Researcher: How does the starting nanobody sit on its target, a minor capsid protein from Listeriaceae?

Target: MSLRESFFDAIDAHLNASITMFSELRLSDLDIENQDIIFRFTPSPPGQRYFDRSRLKDFSFQIIVQHESRLTAMNTIEDITESLELSNGELVPDDGSFSLVGCEIYTEPTEIGKTDKNLFMWSAMFQAELSKN

Starting nanobody: QVQLQESGGGLVQAGGSLRLSCVASGRSISGDPVVWFRQAPGKERKFVAAILLEATNYAESVKGRFTISRDNAKNTVHLQMNSLKPEDTAVYYCHSNNPLTLDDYWGKGTQVTVSS

Predicted structure:
Amino acid sequence: MSLRESFFDAIDAHLNASITMFSELRLSDLDIENQDIIFRFTPSPPGQRYFDRSRLKDFSFQIIVQHESRLTAMNTIEDITESLELSNGELVPDDGSFSLVGCEIYTEPTEIGKTDKNLFMWSAMFQAELSKN
Amino acid sequence: QVQLQESGGGLVQAGGSLRLSCVASGRSISGDPVVWFRQAPGKERKFVAAILLEATNYAESVKGRFTISRDNAKNTVHLQMNSLKPEDTAVYYCHSNNPLTLDDYWGKGTQVTVSS
């Protein structure tokens, strides 16, 4: 299991334990036709990889919530954001592959648009620092 | 085709200031999130500052020293960096995405070097 997969699984398990969501969190592309809660890693630019011997890793990611009810979309992403205000050790992977140093929001929950099917879209962006075990 | 271009980096002594610019072409970014990241040699990319519409956010390590702002008429986002420290030394990248298509755009980066 990759570190990215372990991190996503830990986030998913944490959210399901701490809040109620109208759908599962999906590691996927946007589906503008359906109510959805999407997790996506923010890509690194091409050619910007260093050979890194540090056990500290940073993952940037975005959460997008879309729903036919504006209030439901807003409340869902705000609940996710509050749940992801995580400090040292507050995110525990099942496989023990990392320890969380912290998770920081860098774009607060904001309504970013509405689809042609009247699904309200909200977004927040985060950076987490992990210590690889 | 959307392109981002950073400028304004350079060599500065500790305590000095620099102003970075991220200019977009090919698409208006006035409604898009724009985020500055930085990457020191051998380190992962770290969040610095973000702007979406009028909302701004900052990494704790730069709060009170850095200010992000947007000039929509010039399709440009700025990062004003004051009270610079040697630990601010990094390549600074701007990032944006189209919130509807989730396409990502990165600049090539601009080097900031802070000497003691």

Modeller: Every structure and outcome here is a computed prediction, not a measurement. Numbering runs sequentially along each chain, without an antibody scheme.

The binder's V35, F37, F47, A50 and N57 gather around target Y106, while its L52 lies against T107, T110 and I112. CDR3 reaches target L30, R40, Q62 and M121, and the framework also meets the target loop around P45.

Researcher: What does the CDR3 substitution D104N do?

Modeller: It ranks lower. Binder D104 forms a salt bridge with target R40 and rests against P43, whereas the variant cannot be placed reliably. Losing the charge pair is a plausible cause, and the starting design remains the parent.

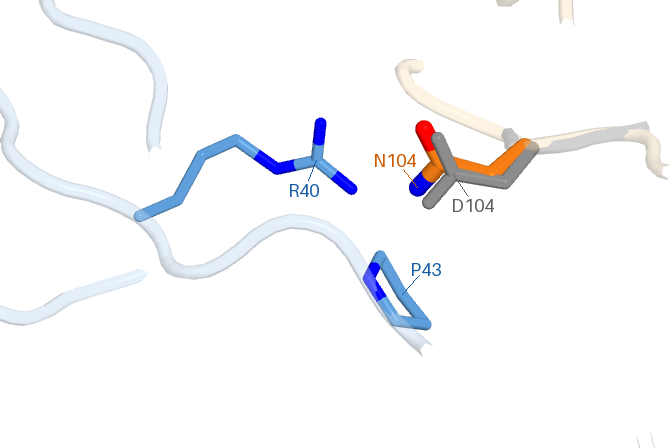
D104N overlaid on the parent's pose near target R40 and P43, with the old side chain gray, the new one orange and target residues blue. Dashes in these pictures mark polar contacts in a single prediction; a bond that most other predictions lack is treated as absent in the text.

Researcher: What about P33A in CDR1, T56I in CDR2 and P99V in CDR3 together?

Modeller: This variant ranks higher and becomes the parent. A33 only grazes target M125, which the proline lay against. V99 keeps the contact with target I112, and neither residue at 56 engages the target consistently. Binder E44 also leaves the like-charged target D52. Removing two prolines may let the loops settle, but no single substitution can take the credit.

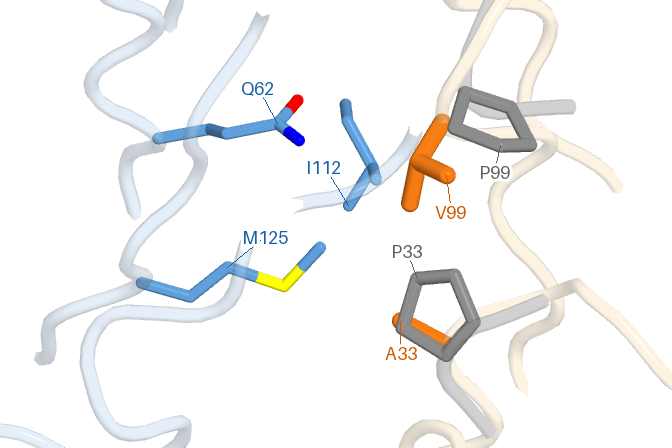
P99V and P33A with target Q62, I112 and M125.

Researcher: And N57L in CDR2?

Modeller: It is predicted to weaken binding, and is dropped. The asparagine hydrogen-bonds to the backbone of target I105 and touches Y106. Leucine's side chain cannot make that bond, which may be why no dependable pose emerges.

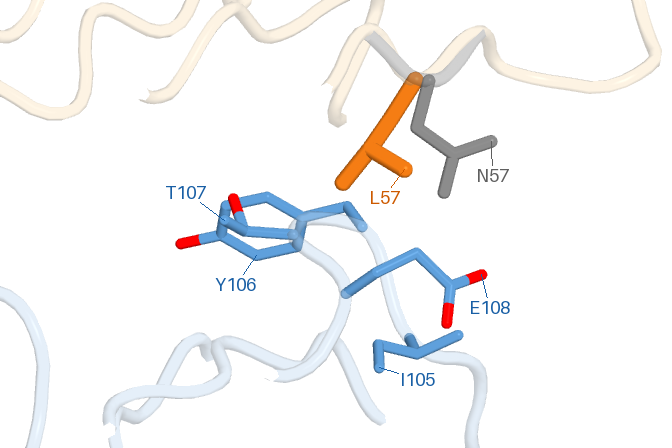
N57L overlaid on the parent's pose beside target I105, Y106, T107 and E108.

Researcher: How does V35M in CDR1 fare?

Modeller: It ranks much higher and is carried forward. Both residues contact target Y106, but longer, flexible methionine probably fits the ring better. Binder V99 gains a backbone hydrogen bond to target R40, while binder K46 loses a salt bridge to E129 and binder W106 leaves S44.

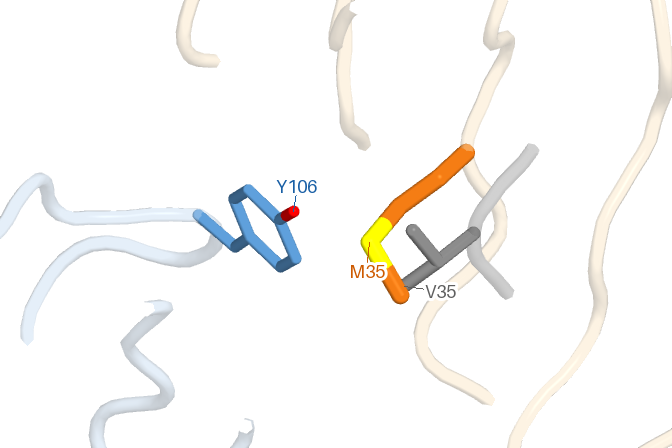
V35M against target Y106.

Researcher: What happens with D104N on this parent?

Modeller: Here it is predicted to strengthen binding, and it is kept. Both side chains rest on target P43, but the aspartate in this parent already lacks its salt bridge to R40. With no charge pair to lose, a neutral amide may be easier to accommodate, which would explain the reversal.

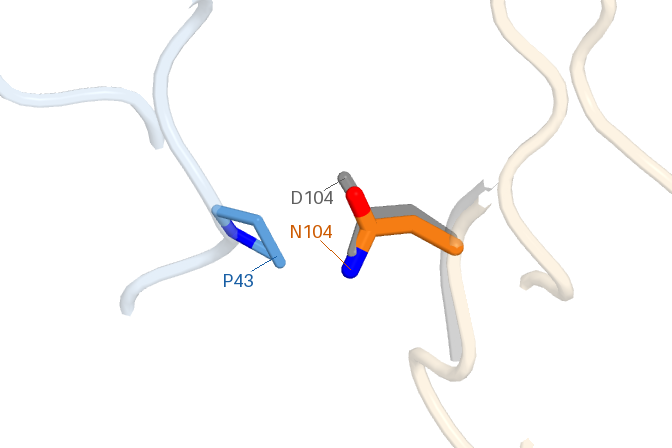
D104N beside target P43.

Researcher: And N97G in CDR3?

Modeller: It ranks higher, giving a new parent. The asparagine only brushes target T42, P43 and M125, and glycine makes no lasting contact. However, binder A33 and V99 now both lie against M125, suggesting that removing the side chain lets them close in.

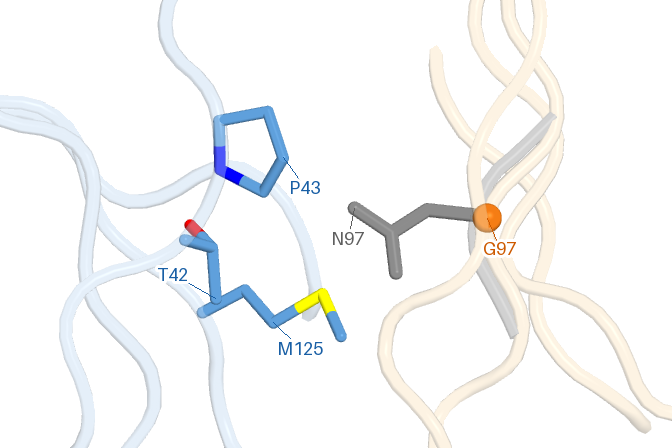
N97G near target T42, P43 and M125.

Researcher: What does L102Y do in that loop?

Modeller: It is predicted to destabilize the complex substantially, so leucine stays. L102 nestles against target R40 and T42, while the tyrosine variant finds no reliable placement. The ring may fit that space poorly.

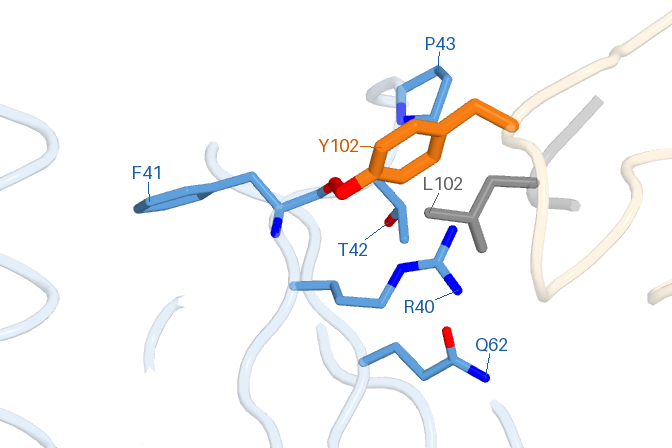
L102Y with target R40, F41, T42, P43 and Q62.

Researcher: What if M35V restores the original valine?

Modeller: The variant ranks far lower. Valine still touches target Y106, but binder F37 no longer does. Methionine is retained, and it seems to help seat its neighbour against the ring too.

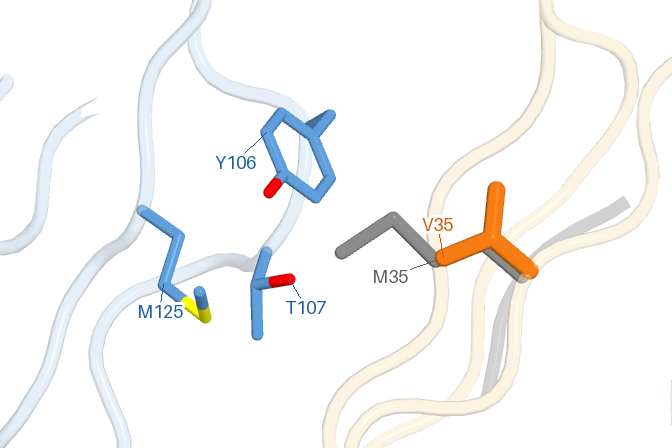
M35V with target Y106, T107 and M125.

Researcher: How about V99Q in CDR3?

Modeller: The ranking is essentially unchanged, and the parent keeps valine. Glutamine preserves the backbone hydrogen bonds to target R40 and Q62 and the contact with I112. It adds a hydrogen bond to target S123 but gives up M125, where binder M35 also takes over from A33. These gains and losses may cancel.

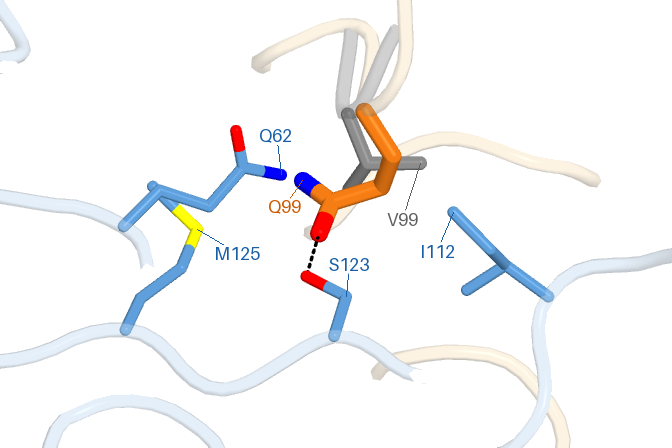
V99Q with target Q62, I112, S123 and M125.

Researcher: And L102T?

Modeller: Predicted binding weakens sharply, so it is not adopted. Leucine's fit against target R40 and T42 gives way to an uncertain pose. Shorter, more polar threonine probably cannot cover the same surface.

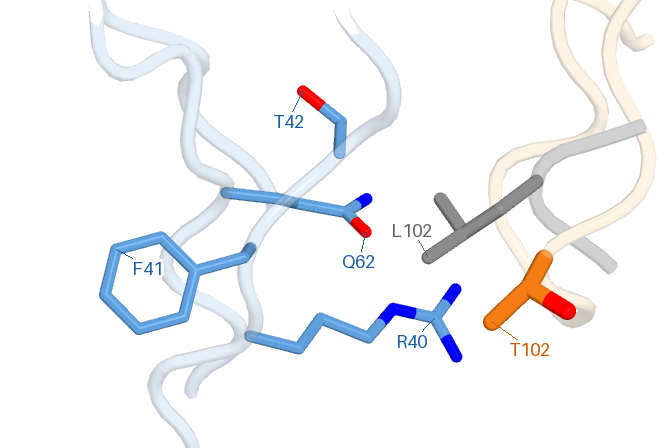
L102T with target R40, F41, T42 and Q62.

Researcher: What about L102D?

Modeller: This ranks far below the parent, which stands. Aspartate could in principle pair with target R40, yet no trustworthy pose appears. Taken with tyrosine and threonine, this suggests the site needs leucine's shape and nonpolar surface, perhaps against the hydrocarbon part of the arginine.

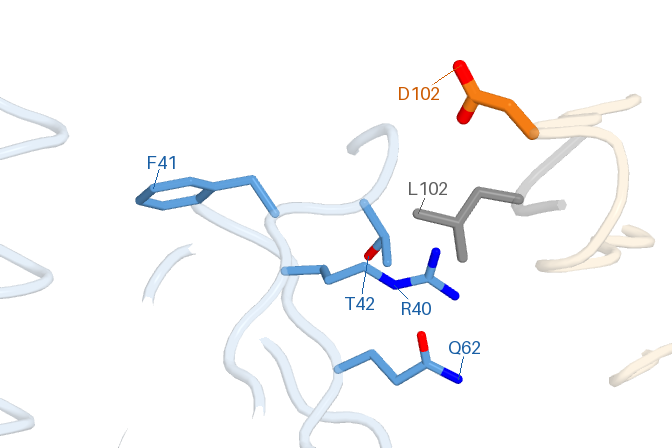
L102D overlaid on the parent's pose near target R40, F41, T42 and Q62.

Researcher: How does the binder take N104Y?

Modeller: A large destabilization of the complex is predicted, so asparagine remains. Tyrosine still meets target P43, but binder A33 and V99 both lose M125, and binder E44 moves away from the like-charged D58. The bulky ring may shift the binder enough to spoil packing elsewhere.

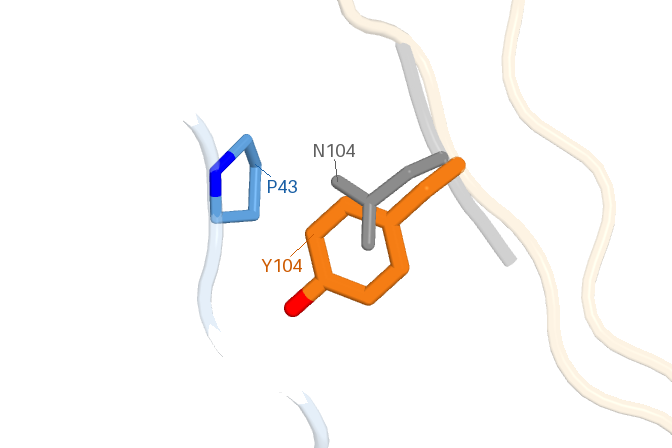
N104Y beside target P43.

Researcher: And L100R in CDR3?

Modeller: It ranks much lower and is discarded. The leucine lies against target L30 and M121, with its backbone hydrogen-bonded to R40. The arginine variant has no well-defined pose, plausibly because it brings a positive charge to a greasy patch near another arginine.

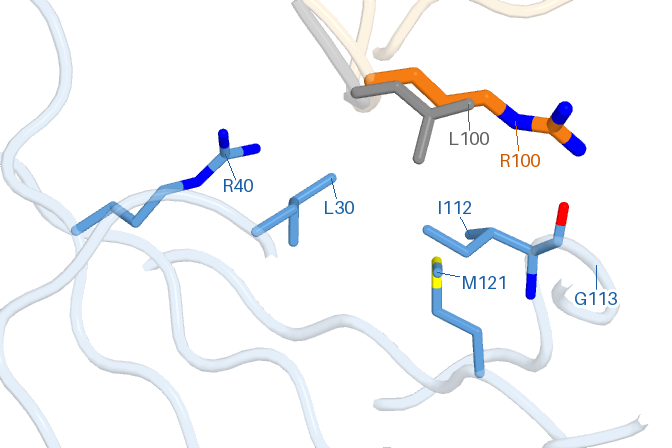
L100R overlaid on the parent's pose with target L30, R40, I112, G113 and M121.

Researcher: What do M35V, I56A and N104D do in combination?

Modeller: Together they are predicted to weaken binding greatly, and none is kept. Positions 35 and 104 still touch target Y106 and P43, respectively, while 56 loses a faint contact with E108. Binder A33 leaves target M125, A55 leaves T110, and E44 moves away from D58. M35V alone is already costly, so the share of the other two is unclear.

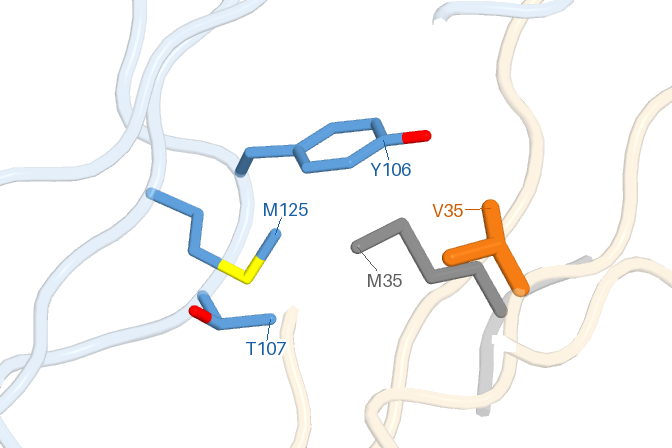
M35V from the combined variant, with target Y106, T107 and M125.

Researcher: What about A33K in CDR1?

Modeller: It ranks far lower, leaving alanine in place. That small side chain sits against target M125, whereas the lysine variant cannot be positioned with confidence. A long, charged side chain probably suits this nonpolar contact poorly.

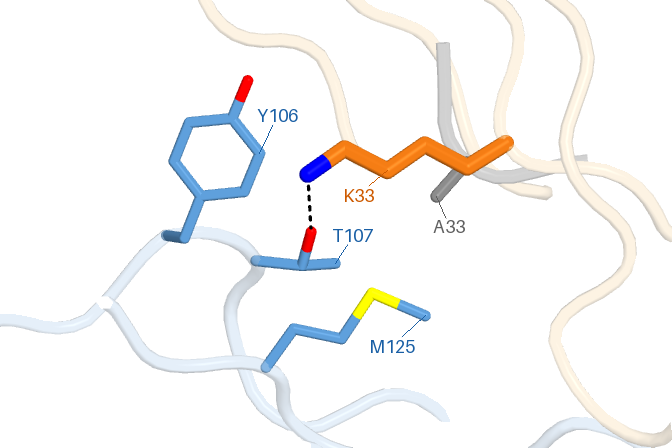
A33K with target Y106, T107 and M125.

Researcher: And L52Y in CDR2?

Modeller: The complex is predicted to be much less stable, so the parent is unchanged. Leucine contacts target T107 and T110; tyrosine keeps T110 but trades T107 for I112. Binder L53 loses I112 while L100 gains it. The ring may be displacing a neighbour from a better fit.

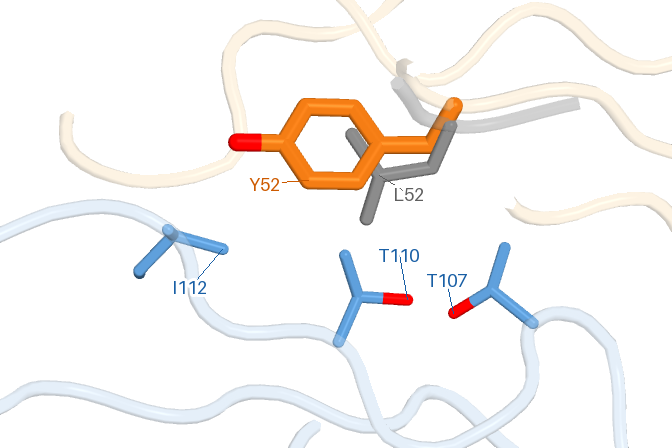
L52Y with target T107, T110 and I112.

Researcher: How does A50L in CDR2 compare?

Modeller: It ranks far lower and is set aside. Alanine only skims target Y106 and T107, yet leucine leaves the pose unresolved. A light contact need not mean spare room, and the larger side chain may crowd Y106.

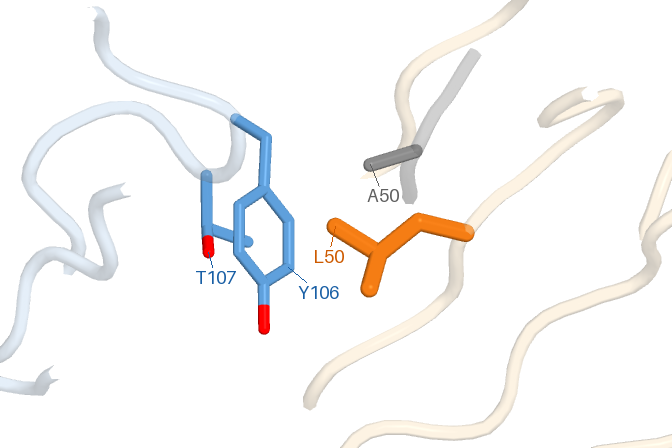
A50L near target Y106 and T107.

Researcher: Which design comes out best overall?

Modeller: The one carrying P33A, V35M, T56I, N97G, P99V and D104N. It ranks far higher than the start, and its interface is predicted with confidence.

Final nanobody: QVQLQESGGGLVQAGGSLRLSCVASGRSISGDAVMWFRQAPGKERKFVAAILLEAINYAESVKGRFTISRDNAKNTVHLQMNSLKPEDTAVYYCHSGNVLTLDNYWGKGTQVTVSS

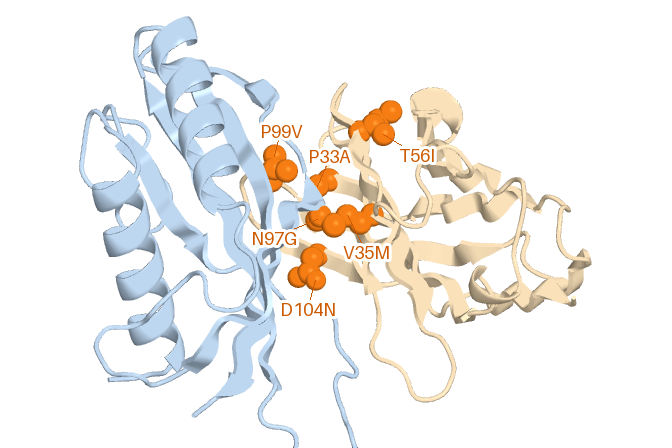
The whole final complex, with the target pale blue, the binder pale orange and side chains that differ from the start as orange spheres.

Researcher: So what does this target want from a binder?

Modeller: The predictions favor close nonpolar packing supported by hydrogen bonds involving the backbone. Around target Y106, they favor methionine at binder position 35 alongside F37 and F47, a small residue at 50, and asparagine at 57 to bond with the target's backbone. Leucine suits binder position 52 against target T107 and T110, position 100 against L30 and M121, and position 102 against R40 and T42.

Near target M125, alanine at binder position 33 and glycine at 97 fit well. Position 99 accepts valine or glutamine, both keeping backbone bonds to target R40 and Q62. At binder position 104, asparagine is favored once the salt bridge to R40 is absent.

The predictions argue against the charged residues tried at binder positions 33, 100 and 102, tyrosine at 52, 102 or 104, leucine at 50 or 57, and shortening to valine at 35 or threonine at 102.